Engineer: The target is the bacterial hydrogenase maturation factor HypA: MICKPSVKAMHEVSIAHSIIQTVLDEKKKNNWAGIRAIGLKIGALSGILPDALAFGFDALKKDTPLESCHLEIEETPVVARCRACAHRFEVEELTFTCPRCASTSLDVEQGQEMLIAYMEVDEIKDTTHDP

The starting nanobody, numbered sequentially rather than by an antibody scheme, is: QVQLQESGGGLVQAGDSLRLSCAASGRTISIYVMGWFRQAPGKEREFVAASAGGTFYADSVKGRFTISRNNAKNTVYLQMNSLKPEDTAVYYCVAEGVSYDPPTGELELTEYWGQGTQVTVSS

Modelled complex:
């Protein structure tokens, strides 16, 4: 792997690394047998590139208990509400102007998310001590 | 909150070796990518090395510099061998990652920088 000097490249690799370590900590806390998938919600305004994040995750998961795990990324759209006319709309092409009244006074209600929405896990069956 | 303190900089001759240390406090560094950046006078900060699941290096230092970490001591190191005058810079330790909130599932991007340590390599 050739590492280019870029703050941006380190950014997504850093996020992928932290997700892996966080999920491994959760696996230990919950005594799960394995983790098959990690569901992420990534807002369009989060500044995170889903493809770069997935690529970093795939590279960093090797030789960890997550080697067979994959990311399932949902990219969420930007939704705003106009303060002048209360119209809710999906912001297209990052144009922050109300399509009804042309106001730029907006409340962003969606599109900034970065969260682990779910984990698909393999639990340990508790059947070994049936009296 | 993570606080980073670099040490080990100094004045050396070309061809010498130097080992930088970065002590972290506040939180364990195991969840972060730890890295080193440097800034020479009149230039922008540039990437030097990073430690994550593996190690990564800028082309200009590959084969000469080695990043390592000791999670038990909460410390990251940069071993710099075969130093050149071009390596003269302030070296910064960086920690980058996300914080996780289990009740909400939220991730918050976090980035911490040290104050830097001067490395000067004379001819």
């Amino acid at each position: 792997m050739i590492c280019k000097p870029s703050v941006k490249a380190m950014h997504e690799v850093s996020i992928a690394h932290s997700i892996i370590q966080t999920v491994l900590d959760e696996k230990k806390k919950n005594n799960w047998a394995g983790i098959r998938a990690i569901g992420l919600k990534i807002g369009a305004l989060s500044g995170i590139l889903p493809d770069a994040l997935a690529f970093g995750f795939d590279a960093l998961k090797k030789d960890t208990p997550l080697e067979s795990c994959h990311l399932e990324i949902e990219e969420t759209p930007v939704v705003a509400r106009c303060r002048a006319c209360a119209h809710r709309f999906e912001v297209e092409e990052l144009t922050f102007t109300c399509p009804r009244c042309a106001s730029t006074s907006l409340d962003v209600e969606q599109g900034q998310e970065m969260l682990i929405a779910y984990m698909e896990v393999d639990e340990i069956k508790d059947t070994t001590h049936d009296p | 909150q993570v606080q980073l303190q670099e040490s080990g900089g100094g004045l050396v001759q070309a061809g010498d070796s130097l080992r930088l240390s970065c002590a972290a406090s506040g939180r364990t560094i195991s969840i972060y990518v730890m890295g080193w950046f440097r800034q020479a006078p009149g230039k922008e900060r540039e990437f030097v090395a990073a430690s994550a699941g593996g190690t990564f290096y800028a082309d200009s230092v590959k084969g000469r510099f080695t990043i390592s970490r000791n999670n038990a001591k909460n410390t990251v190191y940069l071993q710099m061998n075969s130093l050149k005058p071009e390596d003269t810079a302030v070296y910064y330790c960086v920690a980058e990652g996300v914080s996780y909130d289990p009740p909400t599932g939220e991730l918050e991007l976090t980035e911490y920088w040290g104050q830097g340590t001067q490395v000067t390599v004379s001819s």

Analyst: All structures and binding outcomes here are computed, not measured.

Engineer: The first trial is A52Q. The binder's A52, in CDR2, only grazes the target's H17 and L60. Is the swap predicted to improve on the starting design?

Analyst: No, they are roughly equal, so the start remains the reference. Q52 rests against H17, but the binder's V98 loses its backbone hydrogen bond to the target's S18. Gains and losses around the interface may cancel.

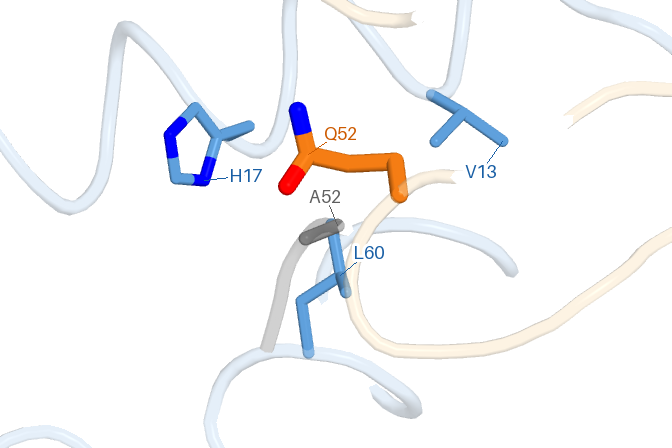
A52Q near the target's V13, H17 and L60, with the old side chain gray, the new one orange and target residues blue. Each close-up shows one of several predicted models, with close polar atoms joined by dashes; some don't hold up in repeat predictions, and the text doesn't count them.

Engineer: Consider V98I in CDR3. Besides that bond, the valine lies against the target's I15 and S18. Does the swap raise, lower or preserve predicted binding?

Analyst: It lowers it. The variant cannot be placed reliably, so its contacts are unknown. Perhaps the site is too snug for anything but valine's compact shape.

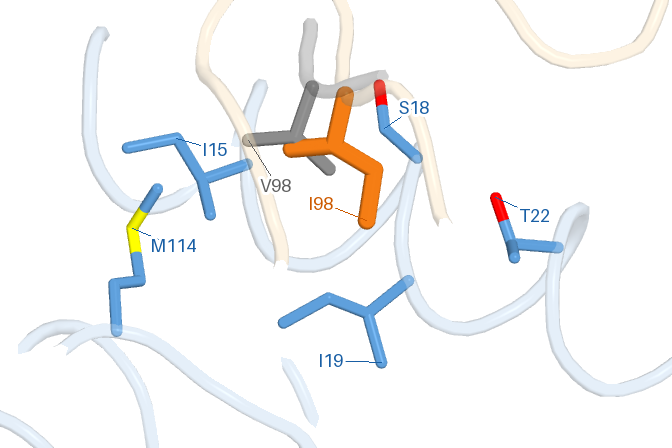
V98I with the target's I15, S18, I19, T22 and M114.

Engineer: In CDR1, Y32 makes a backbone hydrogen bond to the target's H17. How does Y32M stack up against the reference in predicted binding?

Analyst: It comes out ahead and becomes the reference. M32 has no consistent target contact, but the binder's F56 now meets the target's V13 and A59, and its V33 meets M10, though F37 leaves V7. The benefit is probably indirect, through how neighboring residues settle.

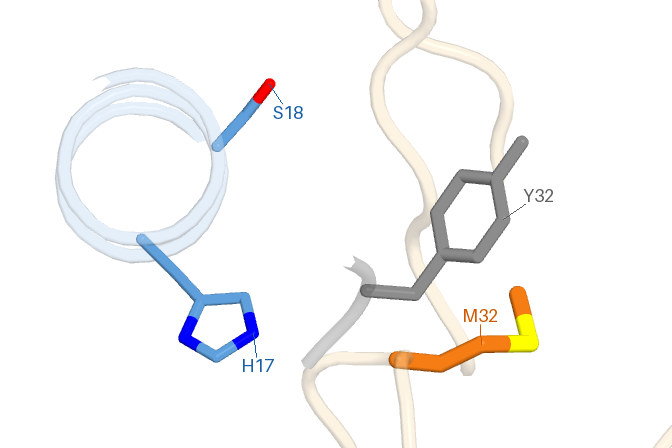
Y32M with the target's H17 and S18.

Engineer: The binder's G35, in CDR1, just brushes the target's M10. Is G35Y expected to be an improvement?

Analyst: No, a large step backward, with no trustworthy pose. A ring in place of glycine may crowd the space where M10 sits.

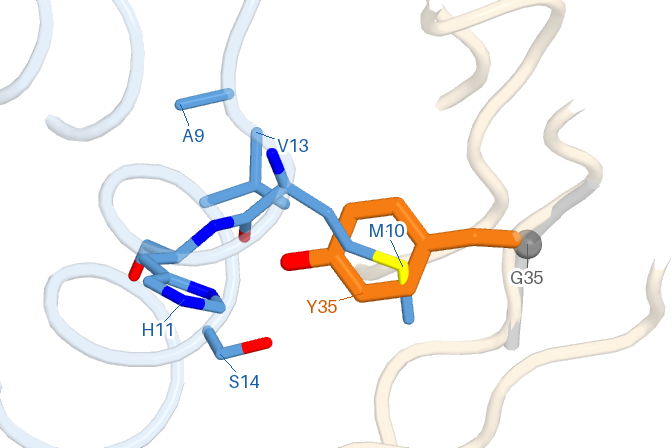
G35Y laid onto the earlier design's pose, with the target's A9, M10, H11, V13 and S14.

Engineer: Take A95Q, at the base of CDR3, where alanine also has only glancing contact with M10. Does predicted binding rise, fall or hold?

Analyst: It falls. Q95 finds no lasting partner on the target. The contacts don't explain the loss, although a longer polar side chain might disturb the loop's base.

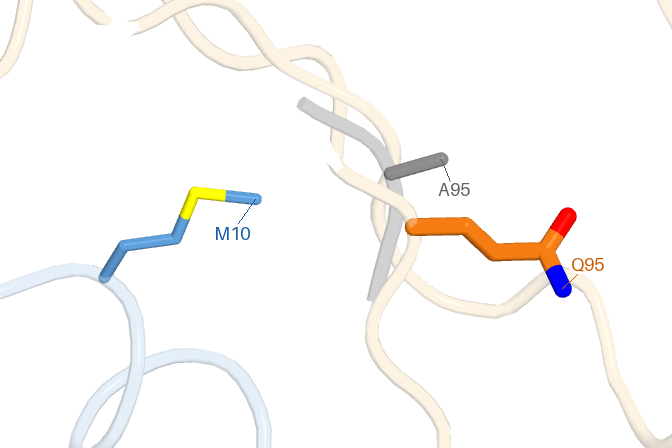
A95Q with the target's M10.

Engineer: P103, in CDR3, has no regular contact with the target. Where does P103D stand against the reference in the predictions?

Analyst: Far ahead, and it is carried forward alongside Y32M. D103 makes no regular contact either, so the contacts offer no explanation. Replacing a rigid proline might let the loop adopt a more suitable shape.

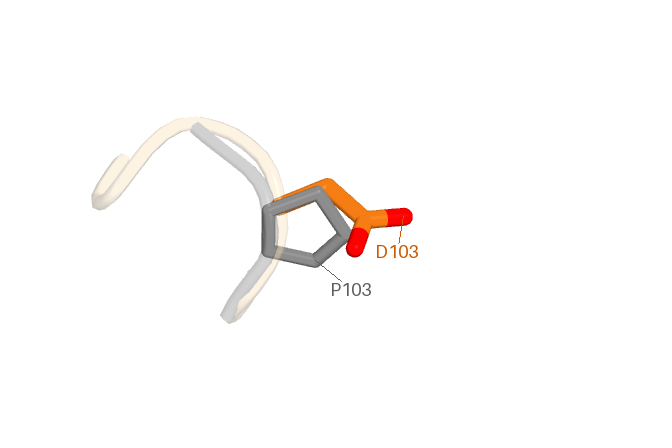
P103D, with no target residue close enough to be drawn.

Engineer: In CDR2, G53 lightly touches the target's H17 and L60. Is G53V predicted to do better than the reference?

Analyst: No, much worse. V53 reaches L60, but the binder's F47, A52 and F56 lose their contacts with M10, H17 and V13, respectively. A side chain here may wedge this face away from the target's helix.

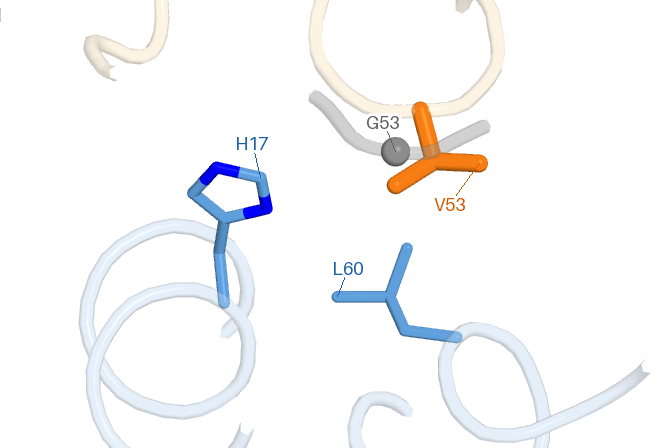
G53V with the target's H17 and L60.

Engineer: Consider V33G in CDR1, where valine sits against the target's M10, S14 and H17. Does it raise, lower or preserve modelled binding?

Analyst: It raises it, and the swap joins the reference. G33 only skims those residues, and the pose shifts. The binder's S30 and I31 gain backbone hydrogen bonds to H17 and S18, and I31 meets Q21, while some E96 and F56 contacts go. Removing bulk seems to let CDR1 settle along the helix.

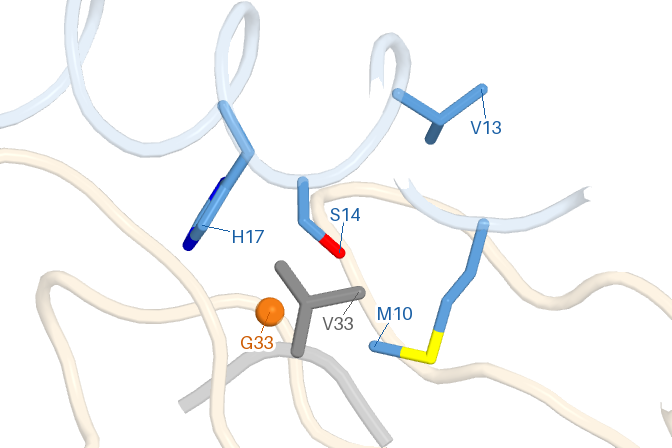
V33G with the target's M10, V13, S14 and H17.

Engineer: L107, in CDR3, nestles against the target's I19, M114, L115 and I116, with a backbone-to-backbone hydrogen bond to M114. How does L107Y compare in predicted binding?

Analyst: It falls far behind. Y107 keeps that bond and adds one to T22, but loses L115, and CDR1's backbone bonds to H17 and S18 disappear. This hydrophobic groove between helix and strand probably suits leucine, while the larger ring displaces the binder.

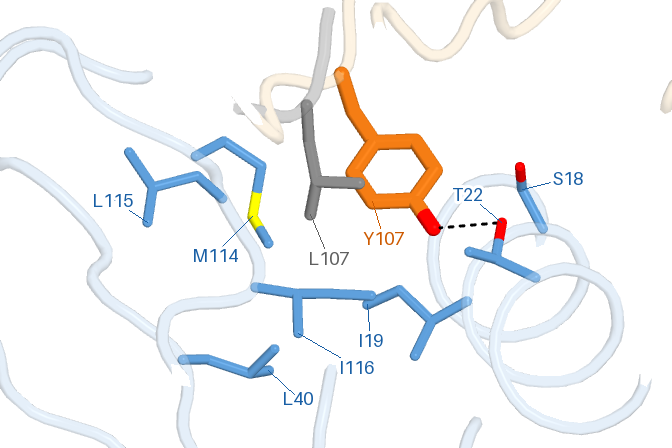
L107Y with the target's S18, I19, T22, M114, L115 and I116.

Engineer: Y100, also in CDR3, lies against the target's T22, E26 and I116. Is Y100R a predicted improvement?

Analyst: No, a large step backward. R100 keeps T22 and forms a salt bridge with E26, but loses I116. An exposed charge pair apparently cannot replace the ring's broad packing.

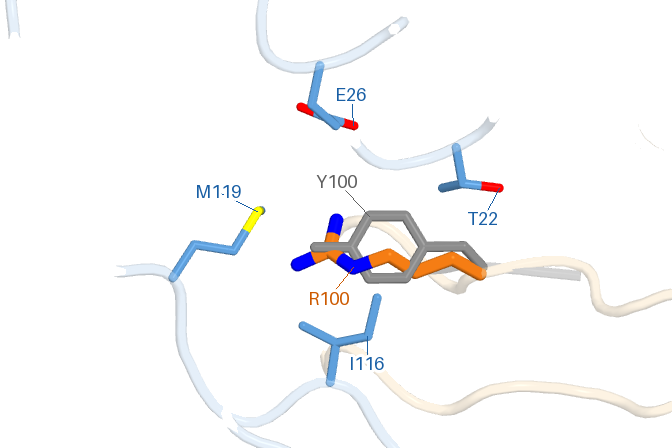
Y100R with the target's T22, E26, I116 and M119.

Engineer: Take I31Y in CDR1. The isoleucine touches the target's Q21 and T22, and its backbone bonds to S18. Does expected binding go up, go down or stay put?

Analyst: It stays about the same, so the reference keeps I31. Y31 retains S18 and Q21 and trades T22 for packing and a hydrogen bond with D25. That looks like an even exchange.

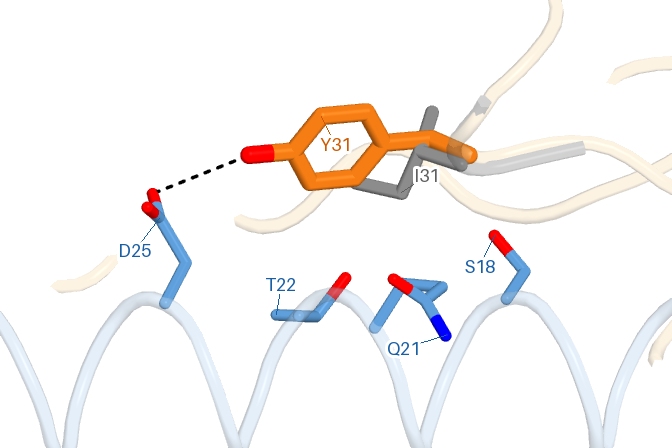
I31Y with the target's S18, Q21, T22 and D25.

Engineer: G54, in CDR2, makes only faint contact with the target's L60. How does G54L stack up in the predictions?

Analyst: Roughly level, and it is not kept. L54 leans on L60, and the binder's D59 gains a salt bridge with the target's K4, while I31 loses T22. There seems to be room here, but little reward for filling it.

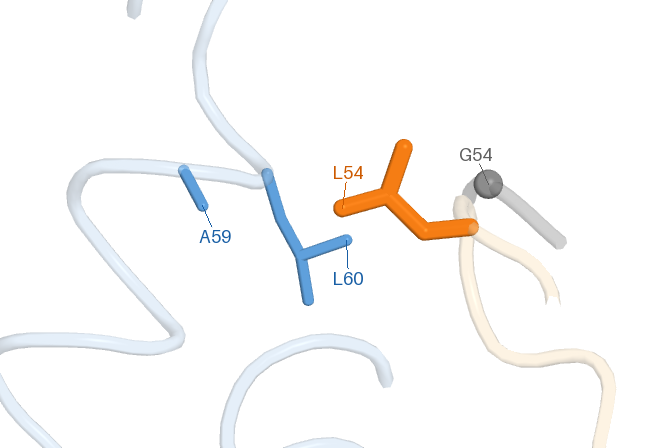
G54L with the target's A59 and L60.

Engineer: Back at V98, with its I15 and S18 contacts and backbone bond to S18, is V98N predicted to beat the reference?

Analyst: No, it does far worse. N98 still touches S18 but loses I15 and the bond, and CDR1's backbone bonds to H17 and S18 go too. Together with V98I, this suggests a need for a side chain both nonpolar and compact.

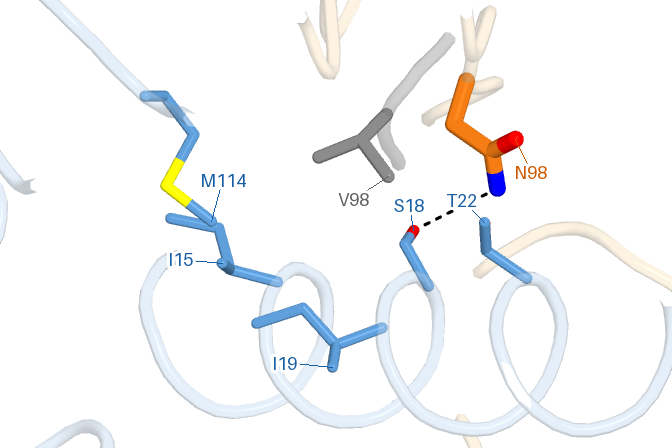
V98N with the target's I15, S18, I19, T22 and M114.

Engineer: Consider Y100E, again replacing the ring that covers T22, E26 and I116. Does it raise, lower or preserve predicted binding?

Analyst: It lowers it. E100 keeps T22, loses I116 and puts negative charge near the target's E26. Repulsion may contribute, but arginine lost more despite its complementary charge, so the missing ring is the likelier common cause.

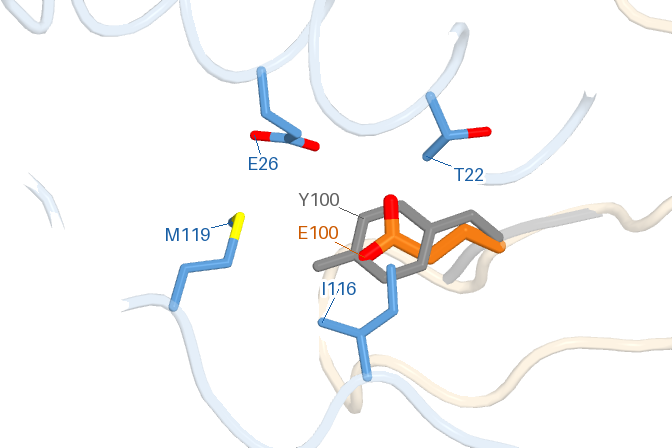
Y100E with the target's T22, E26, I116 and M119.

Engineer: In the current reference, the binder's G53 makes a backbone hydrogen bond to H17. Where does G53S land in predicted binding?

Analyst: Behind the reference. S53 has a hydrogen bond to H17 and touches L60, so the contacts alone don't account for the drop. Even a small side chain may crowd this spot, or the turn may need glycine's flexibility.

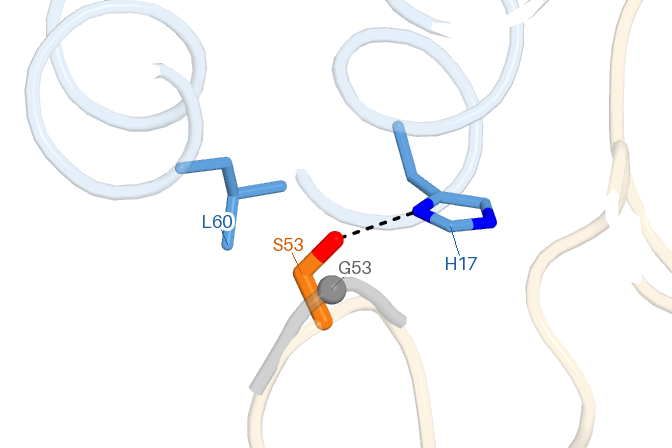
G53S with the target's H17 and L60.

Engineer: And G53R, at that same glycine bonded to H17? Is it expected to be an improvement?

Analyst: No, a large step backward. R53 keeps the backbone bond and lies against H17, L60 and T64, while the binder's A52 loses V13. Valine, serine and arginine all add contact with L60 and all lose ground, which points to a need for glycine itself.

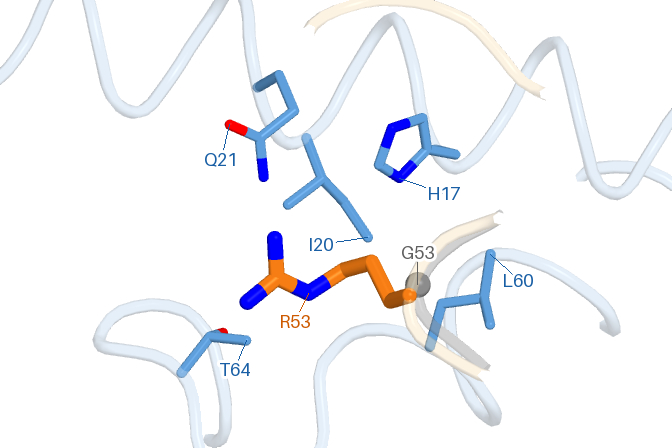
G53R with the target's H17, I20, Q21, L60 and T64.

Engineer: Take F56L in CDR2, where the ring rests on the target's V13. Does modelled binding rise, fall or hold?

Analyst: It holds, and the reference keeps F56. L56 gives up V13 and only brushes A9, suggesting the ring's contact contributes little in this pose.

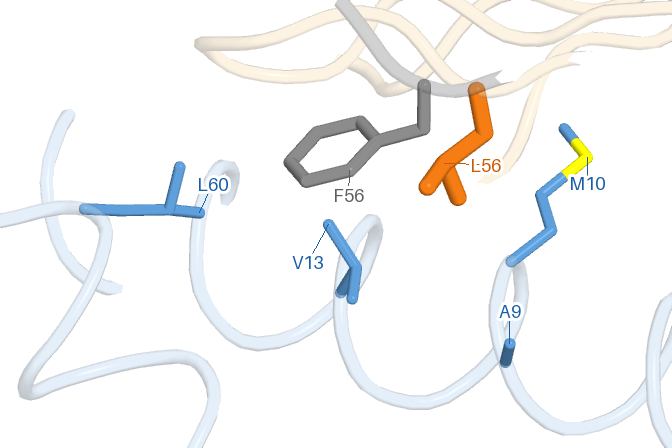
F56L with the target's A9, M10, V13 and L60.

Engineer: L109, in CDR3, sits against the target's I15, I48 and M114. How does L109W stack up in predicted binding?

Analyst: It falls behind. W109 keeps I15 and reaches H11, but loses I48 and M114. The indole is probably too bulky for the hydrophobic recess that leucine fills.

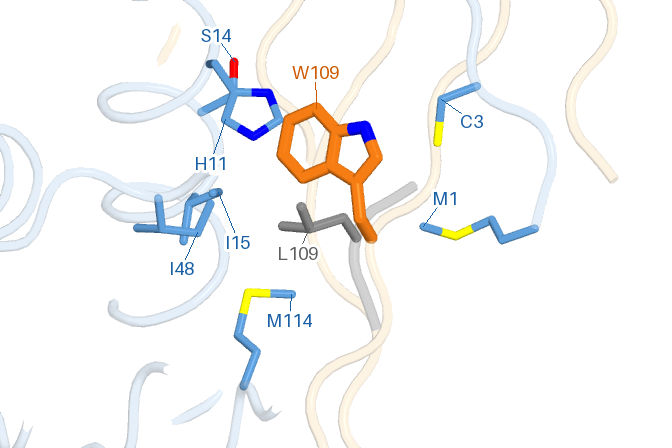
L109W with the target's H11, S14, I15, I48 and M114.

Engineer: Which design is best overall?

Analyst: The one carrying Y32M/V33G/P103D. It is predicted to bind far better than the start, with a confidently modelled interface. Its sequence is: QVQLQESGGGLVQAGDSLRLSCAASGRTISIMGMGWFRQAPGKEREFVAASAGGTFYADSVKGRFTISRNNAKNTVYLQMNSLKPEDTAVYYCVAEGVSYDPDTGELELTEYWGQGTQVTVSS

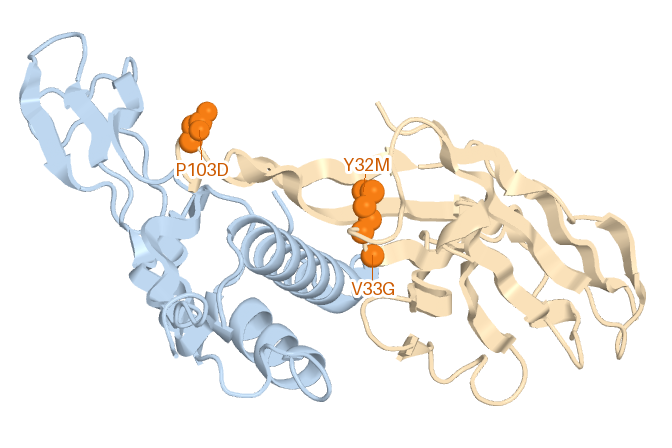
The whole final complex, with the target pale blue, the binder pale orange and the side chains that differ from the start as orange spheres.

Engineer: What does this target want from a binder?

Analyst: The predictions favor a close fit along the target's helix from M10 to E26, with CDR3 also engaging the strand at M114 to I116. That means a compact valine at binder position 98 against I15 and S18, leucines at 107 and 109 in the hydrophobic recesses, and tyrosine at 100 across T22, E26 and I116.

Backbone hydrogen bonds run from the binder's S30 and G53 to H17, from I31 and V98 to S18, and from G105 and L107 to the strand. Its E96 bonds to H11, and F37, F47 and A50 surround M10, though those positions are untested.

The predictions also favor glycine at 33, 35 and 53 and alanine at 95, along with methionine at 32 and aspartate at 103, both of which seem to act indirectly. Positions 31, 52, 54 and 56 tolerate the swaps tried. They argue against large rings at 35, 107 or 109, charge in place of Y100, and a larger or polar residue at 98. A new contact or salt bridge appears to be worth little if it disturbs the surrounding fit.